Interviewer: The target is a response regulator from Oligoflexus sp., with this sequence: MGRILAVDDSEVILAELQTILKKDGHEVFVAPNGAAGVAMAQQVAPLDVIITDFNMPEMNGVELTQAIKKDSRFSQTSIVMLTTENSTELRKQGLDAGVRVWIVKPVHGESLCKVIGKLLKPKAA

The starting antibody Fv, its heavy chain (HC) and light chain (LC) each numbered sequentially, is: VH: QVQLVQSGAEVKKPGSSVKVSCKASGYTSTEREIHWVRQAPGQGLEWIGYIMLDFGYIEYNQNFKDKATITADESTNTAYMELSSLRSEDTAFYFCARSDDAFGYWGQGTTVTVSS VL: DIQLTQSPSSLSASVGDRVTMSCKSSQSLLTSYINRNYLAWYQQKPGKAPKLLIYWADKLESGVPSRFSGSGSGTDFTLTISSLQPEDIATYYCHQRRGGHTFGGGTKLEIK

Backbone model:
């Protein structure tokens, strides 16, 4: 079970993610944009995973990642990008900002849940 | 040097299954996806799907989701594609490819022949 | 689904000729965020895997001869060979990755 925040400016995508992730046994929080995503993260900390869209007005998913990673409460929070964008340049910008996994839409629920499961497992040293 | 080496040619009967492997060697820091593409004799190219070798995220072309099962073994850098319930129209050349901004690296291809 | 239509389906030309071929997409392949077209061109010879020539519609892949060039944006794209060589006998495919992955039907190039 994980605590997951989904950030996307599409209500349809947020509803789909809630359905997929709650069915897999996770506690799910949602936000409709980057600024709301930052505020929600602060309100519901701690978080295990944040799933964010890239293309959002005013604060895109990479900028959201940068804002989250400045806060030490989220140093162990894994960031998953879920986006229609699929360029190597943007993927590199995401990785440099702290994105762990870059997934191109449309989302495939079973595969997403497998990724989340791997991100939630602690690795023994 | 990035290389993709595929398993050898297969001859199968209708109704059976086949598993093709694609071993990646060499290093690329920007791409972990292995894509599968088929080409029926005398025909064009058709994308089947991909897998992320590290996280196991899979996407299928909708036309293949009931035909193909893509898996991976991260410890050997190997992707697999299994084709089930083979029919004669599954006779094709099957390629794996690595993607970054395009398919820059391709396996040598594996011929699968389905004949009764 | 994004469909790609290539034309002509076959083409015959002489060594030294300038050759062009077309790829048309049912939807725009341009993303405004990075201002790039998610279109690539491949050369395939019989019995061989495709070889990448052009990516982002107009960027030449490393090691590809400079006689190859790509142009176009949005829905209409062209591959050009400025001076046809004997080794350019092949089938040429366009490929989009803006939404899923789709290949065009190919243009078979022959030399007289």
């Amino acid at each position: 079970m994980g605590r997951i925040l989904a950030v996307d400016d599409s209500e349809v995508i947020l509803a789909e993610l809630q359905t997929i992730l709650k069915k897999d046994g996770h506690e799910v929080f949602v936000a409709p944009n980057g600024a709301a995503g930052v505020a929600m993260a602060q309100q519901v900390a701690p978080l295990d995973v944040i799933i964010t869209d890239f293309n959002m007005p005013e604060m895109n998913g990479v900028e959201l990642t940068q804002a989250i990673k400045k806060d030490s409460r989220f140093s162990q929070t894994s960031i998953v990008m879920l986006t229609t964008e699929n360029s190597t340049e943007l993927r590199k910008q995401g990785l440099d900002a702290g994105v762990r996994v870059w997934i191109v839409k449309p989302v495939h629920g079973e595969s997403l849940c497998k990724v989340i499961g791997k991100l939630l497992k602690p690795k023994a040293a | 040097q990035v290389q993709l080496v595929q398993s050898g040619a297969e001859v199968k009967k209708p109704g059976s299954s086949v598993k093709v492997s694609c071993k990646a060697s060499g290093y690329t820091s920007t791409e972990r996806e292995i894509h599968w593409v088929r080409q029926a004799p005398g025909q064009g190219l058709e994308w089947i799907g991909y897998i992320m070798l590290d996280f196991g995220y899979i996407e299928y072309n909708q036309n293949f989701k009931d035909k193909a099962t893509i898996t991976a073994d991260e410890s050997t850098n190997t992707a697999y594609m299994e084709l089930s319930s083979l029919r004669s129209e599954d006779t094709a050349f099957y390629f794996c490819a690595r993607s970054d901004d395009a398919f820059g690296y391709w396996g040598q291809g594996t011929t699968v022949t389905v004949s009764s | 689904d994004i469909q790609l239509t290539q034309s002509p389906s076959s083409l015959s030309a002489s060594v030294g000729d300038r050759v062009t071929m077309s790829c048309k997409s049912s939807q725009s392949l341009l993303t405004s965020y990075i201002n790039r077209n998610y279109l690539a061109w491949y050369q395939q010879k019989p019995g061989k895997a495709p070889k990448l020539l052009i990516y982002w519609a107009d960027k030449l892949e490393s090691g590809v001869p400079s006689r190859f060039s790509g142009s176009g944006s949005g829905t209409d794209f062209t591959l050009t060979i400025s001076s046809l060589q004997p080794e350019d006998i092949a089938t040429y495919y366009c490929h989009q990755r803006r939404g899923g992955h789709t290949f065009g039907g190919g243009t078979k190039l022959e030399i007289k």

Designer: Every structure and outcome here is a computational prediction of the interface, with no experiment behind it.

Interviewer: What happens with HC F55W and HC I58L, both in CDR-H2?

Designer: The variant ranks higher and becomes the template. HC F55 lies against target V101, V115, K118 and L119, and tryptophan keeps those contacts while reaching R100. A broader ring plausibly covers this largely hydrophobic patch better. HC 58 bonds to target S111 through its backbone either way. Neither mutation is tested alone, so the credit is uncertain.

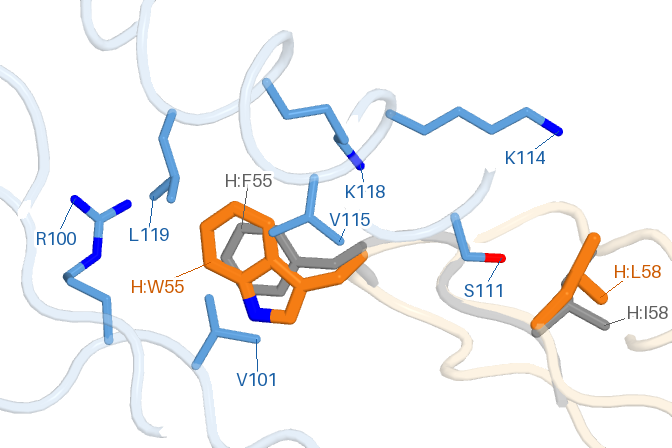
HC F55W and I58L near target R100, V101, S111 and V115, with old side chains gray, new ones orange and target residues blue. Throughout, dashed lines are the polar contacts of just the one model drawn; the discussion ignores those that don't recur across predictions.

Interviewer: And HC Y57L and HC L58M, with LC R97N?

Designer: Predicted binding is far weaker, and the model cannot place the antibody reliably. In the template, HC Y57 nestles among target I103, H108, S111, L112 and V115 and hydrogen-bonds to the H108 backbone, which leucine's side chain cannot do. LC R97 bonds to target N86, so both chains may lose a hold, although HC 58's backbone bond need not change.

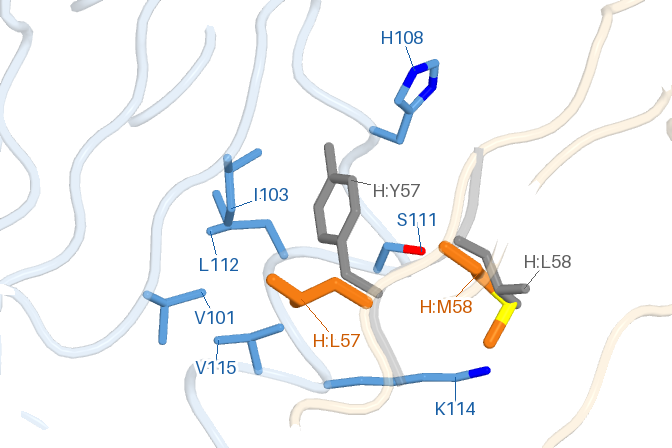
HC Y57L and L58M overlaid on the template's pose, near target I103, H108 and S111.

Interviewer: How about HC Y57E, LC Y33I and LC Y38I?

Designer: That variant ranks far lower, with no dependable binding geometry. Glutamate would bring a charge into HC Y57's mostly nonpolar site. In CDR-L1, LC Y33 touches target F54, while LC Y38 hydrogen-bonds to target E85 and the N86 backbone. Isoleucine has no group to make those bonds.

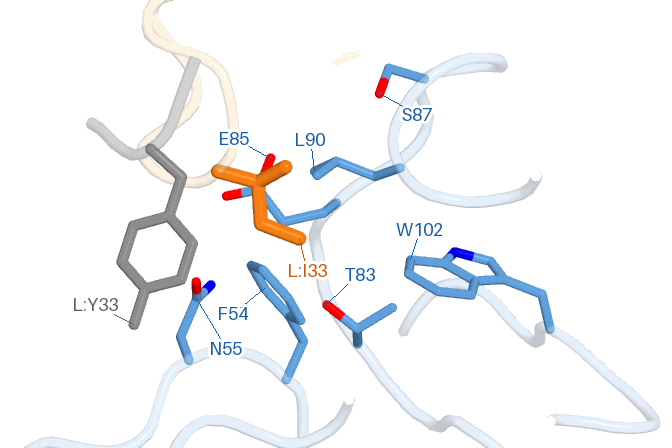
LC Y33I overlaid on the template's pose, near target F54, E85 and L90.

Interviewer: What do LC T31Y and LC Y33R do?

Designer: They underperform badly in silico, leaving the placement uncertain. LC T31 only grazes target E85, and LC Y33 rests against target F54. A new ring and a long, charged side chain might crowd this loop, but the contacts do not settle the cause.

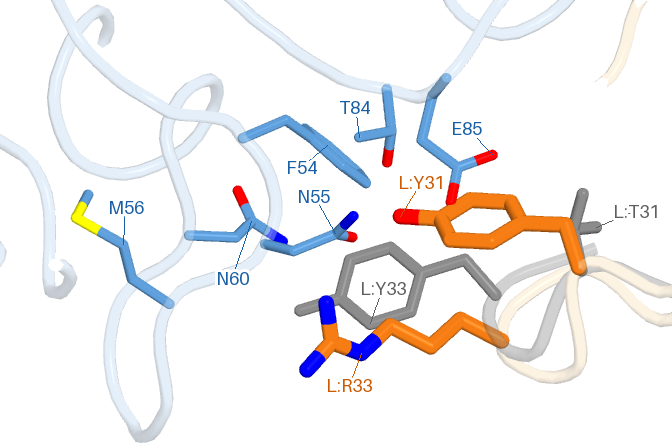
LC T31Y and Y33R overlaid on the template's pose, near target F54, N55 and E85.

Interviewer: What comes of HC D54N with LC Y38M?

Designer: By the model, it is much less likely to bind. HC 54 keeps its backbone bond to target K118. Methionine at LC 38 gives up the bonds to target E85 and N86 and leans on S87, which LC W56 stops touching. New contacts, from HC D101 to target T88 and LC I34 to S87, apparently do not compensate.

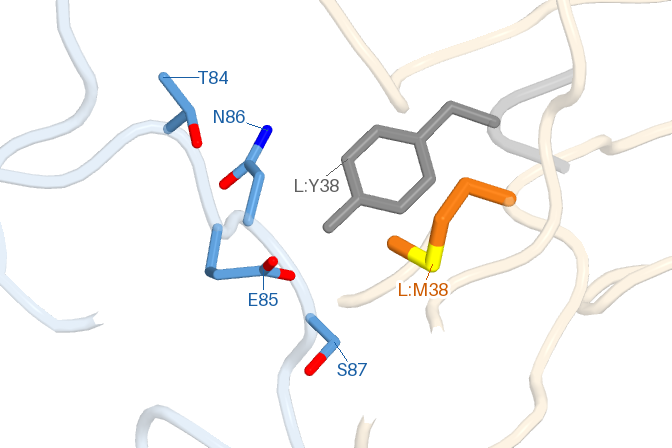
LC Y38M beside target T84, E85, N86 and S87.

Interviewer: Take HC E59D, LC Y38K and LC R98F.

Designer: This one ranks lower. HC D59 adds a hydrogen bond to target H108, and LC K38 forms a salt bridge with target E85 and bonds to N86. However, the tyrosine's packing against N86 goes, as do LC W56's contact with target S87 and LC R98's faint one with T84. Polar bonds alone may not replace a well-seated ring.

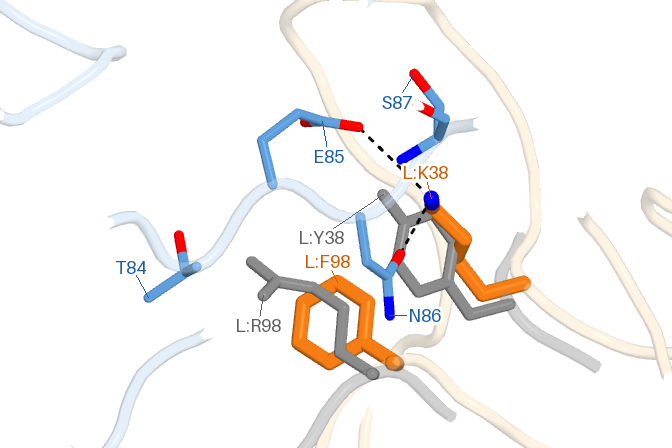
LC Y38K and R98F beside target T84, E85, N86 and S87.

Interviewer: What about HC T30I, HC L58T and LC Y33S?

Designer: Predicted binding is stronger, and all three carry forward in the template. HC 30 still meets target L95, now with a more hydrophobic side chain. HC T58 adds a hydroxyl bond to target S111 alongside the backbone one. LC S33 trades contact with target F54 for a hydrogen bond to E85, while LC Y38 loses its own E85 bond. Small hydroxyl residues seem to suit these polar partners, though no mutation is isolated.

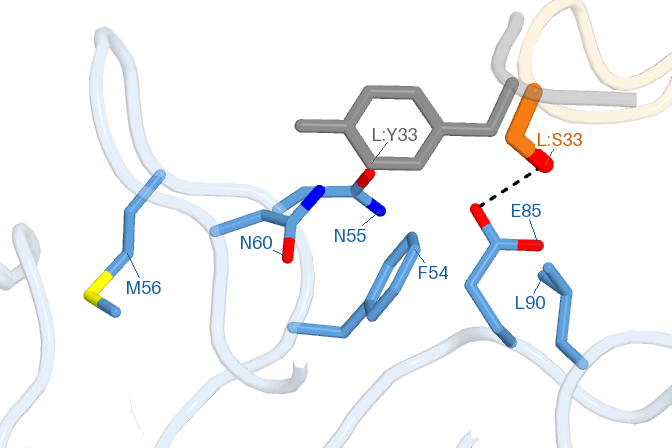
LC Y33S near target F54, N55, E85 and L90.

Interviewer: How do HC E31K, HC D54S and HC Y57T fare?

Designer: They rank far lower, and no trustworthy complex emerges. Threonine is probably too short to fill HC Y57's site. HC E31 sits against target T88, and lysine would put a positive charge near target R91. HC D54 bonds through its backbone, so serine's effect is unclear.

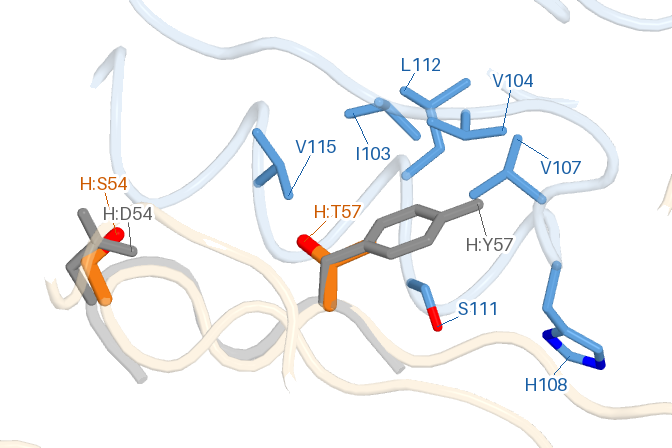
HC Y57T and D54S near target I103, H108, L112 and V115.

Interviewer: And HC D54Y together with LC Y38V?

Designer: The pair underperforms in silico. HC Y54 lies against target K118 but loses the backbone bond to it. LC V38, short and nonpolar, makes no lasting contact where tyrosine holds target N86, and LC W56 again leaves target S87. Either mutation could contribute.

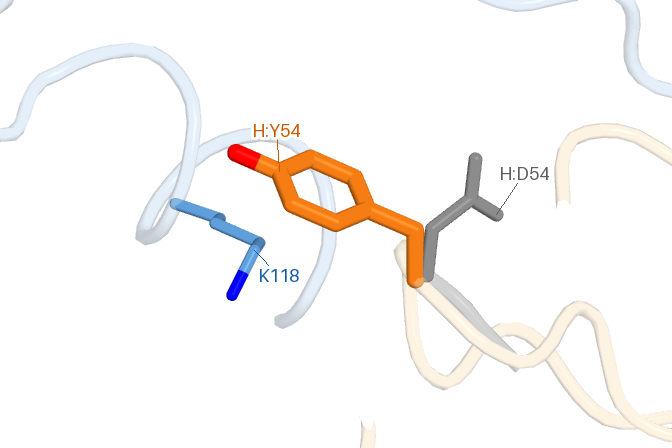
HC D54Y beside target K118.

Interviewer: What is the result of LC S33T and LC I34L?

Designer: It ranks about level, so the template stays. LC T33 keeps the bond to target E85, adds one to N55 and touches F54 and L90. LC L34 meets target L90 just as isoleucine does. These conservative changes appear tolerated, but the extra contacts bring no clear gain.

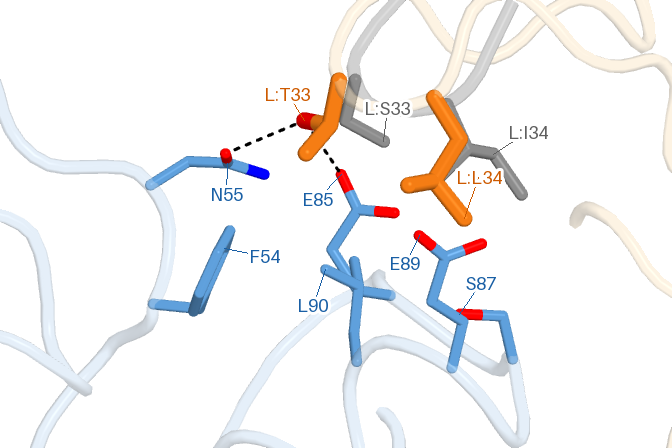
LC S33T and I34L near target F54, N55, E85 and L90.

Interviewer: Suppose we take HC M52Y, LC I34H and LC Y38T?

Designer: Binding becomes far less likely, by the model, which finds no convincing arrangement. Flexible HC M52 fits against target I103, where a rigid ring may not. Histidine is a more polar partner for target L90 than LC I34, and threonine probably cannot reach target N86 as LC Y38 does.

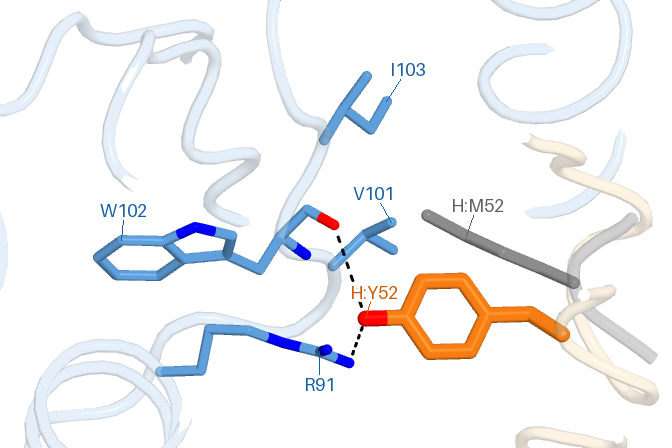
HC M52Y near target R91, V101, W102 and I103.

Interviewer: What about HC W55L and LC I34F?

Designer: Predicted binding is much weaker, and the docking is unreliable. Leucine is hydrophobic but offers less surface than HC W55 spreads over target V101, V115, K118 and L119. Phenylalanine at LC 34 may also be too bulky beside target L90. The two effects cannot be separated.

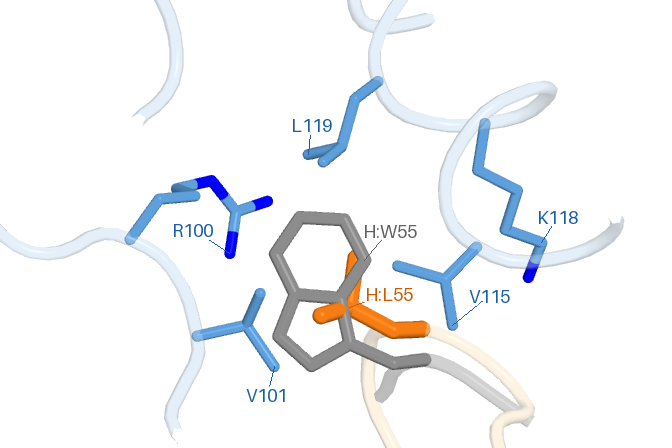
HC W55L near target V101, V115, K118 and L119.

Interviewer: And HC Y57G, HC E59L and LC I34Y?

Designer: The variant falls far down the ranking, without a credible binding mode. Glycine removes HC Y57's whole side chain and may loosen the loop. HC E59 only skims target V104 and P106, so it has little contact to lose. LC 34 again presents a ring to target L90.

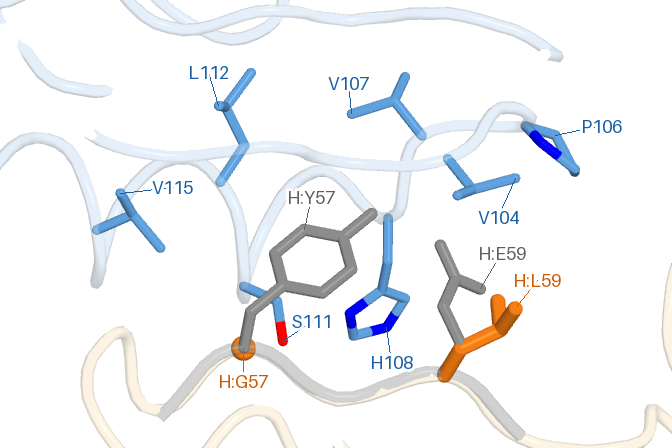
HC Y57G and E59L overlaid on the template's pose, near target P106, H108 and L112.

Interviewer: How does HC Y57S do with HC D101A?

Designer: It underperforms severely in silico, and its position on the target is unresolved. Serine has a hydroxyl but lacks HC Y57's reach and nonpolar surface. In CDR-H3, HC D101 hydrogen-bonds to the side chain and backbone of target T88, and alanine removes its carboxylate. Both losses could matter.

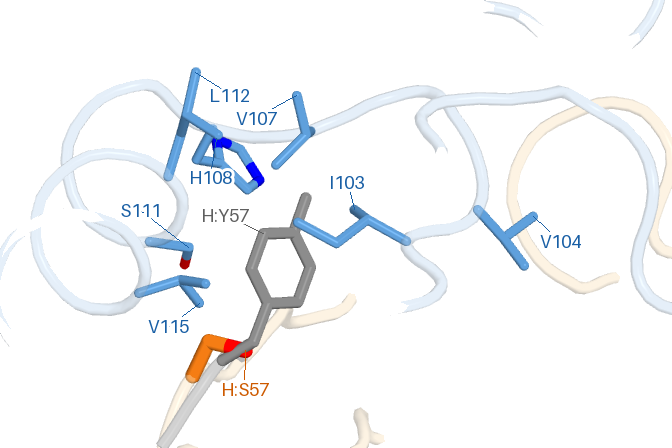
HC Y57S near target I103, H108, L112 and V115.

Interviewer: What follows from HC E59T and LC Y38L?

Designer: The model rates it less likely to bind. HC 59 stays peripheral, brushing target P106 and H108. LC L38 scarcely reaches target N86 and loses the bond to its backbone, while LC W56 comes away from target S87. That recurring loss suggests LC Y38 also helps position its neighbor.

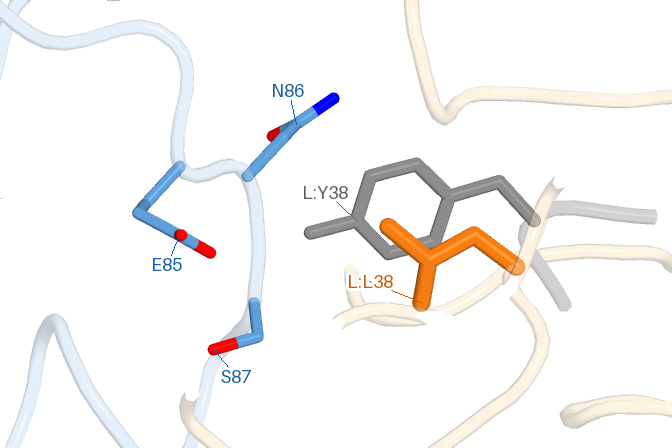
LC Y38L beside target E85, N86 and S87.

Interviewer: And LC Y38N with LC R97N?

Designer: Together they rank far lower. Both original residues touch target N86 and bond to its backbone. LC N38 has no stable contact, LC N97 only brushes N86, and LC W56 loses target S87. Asparagine can hydrogen-bond, but it looks too short at these positions.

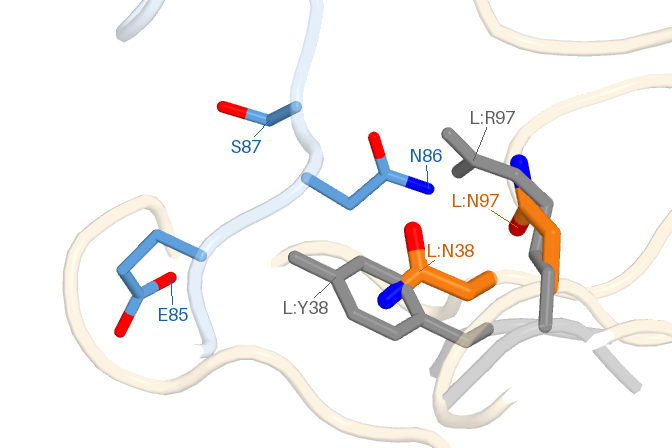
LC R97N and Y38N beside target E85, N86 and S87.

Interviewer: What about HC E31Y and LC T31S?

Designer: This variant outperforms the template in silico and replaces it. Where glutamate touches only target T88, HC Y31 lies along N86, S87, T88 and R91 and bonds to the backbone from N86 to T88. LC S31 turns a glancing contact with target E85 into a hydrogen bond. Elsewhere, HC I30 gains target R91, LC S33 bonds to target N55, HC W55 takes over the K118 backbone bond from HC D54, and LC R97 keeps only its bond to the N86 backbone. The ring's broad coverage plausibly helps, though the mutations share the result.

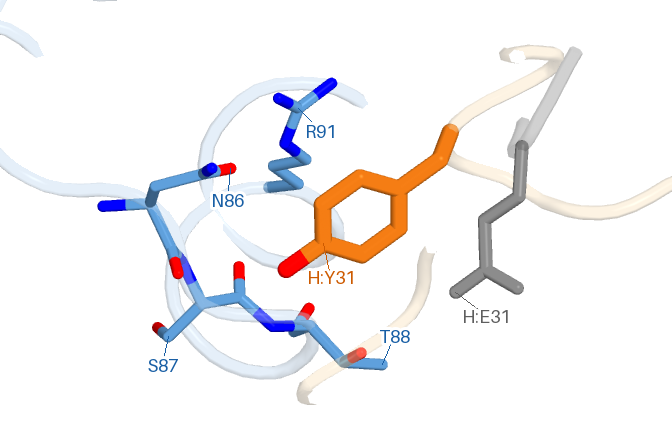
HC E31Y beside target N86, S87, T88 and R91.

Interviewer: Which design comes out best overall?

Designer: That one, which ranks far above the start and has a confidently predicted interface. It carries HC T30I, E31Y, F55W and I58T, plus LC T31S and Y33S: VH: QVQLVQSGAEVKKPGSSVKVSCKASGYTSIYREIHWVRQAPGQGLEWIGYIMLDWGYTEYNQNFKDKATITADESTNTAYMELSSLRSEDTAFYFCARSDDAFGYWGQGTTVTVSS VL: DIQLTQSPSSLSASVGDRVTMSCKSSQSLLSSSINRNYLAWYQQKPGKAPKLLIYWADKLESGVPSRFSGSGSGTDFTLTISSLQPEDIATYYCHQRRGGHTFGGGTKLEIK

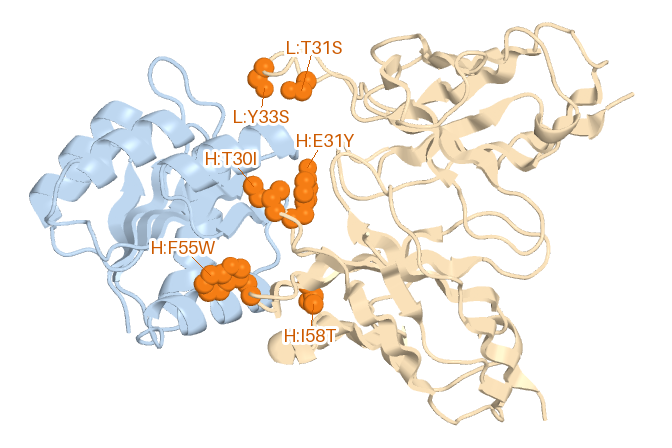
The whole final complex, with the target pale blue, the binder pale orange and side chains that differ from the start as orange spheres.

Interviewer: So what does this target want from a binder?

Designer: The predictions favor aromatic cover for its hydrophobic strand and helix: HC W55 over target V101, V115 and L119, and HC Y57 over I103 and L112. HC M52 adds contact with I103, and HC T58 offers a hydroxyl to target S111.

Around the target's E85 to T88 stretch, they favor hydrogen bonders with the right reach: tyrosines at HC 31 and LC 38, arginines at LC 97 and 98, aspartate at HC 101, and small hydroxyl residues at LC 31 and 33. On the adjoining helix, HC E33 pairs with target R91, while aliphatic HC I30 and LC I34 meet L95 and L90.

They disfavor replacing HC Y57 or LC Y38, shrinking HC W55, shortening LC R97, and putting rings at LC 34. Every such variant ranks lower, but each carries other mutations too, so these warnings are inferred from patterns.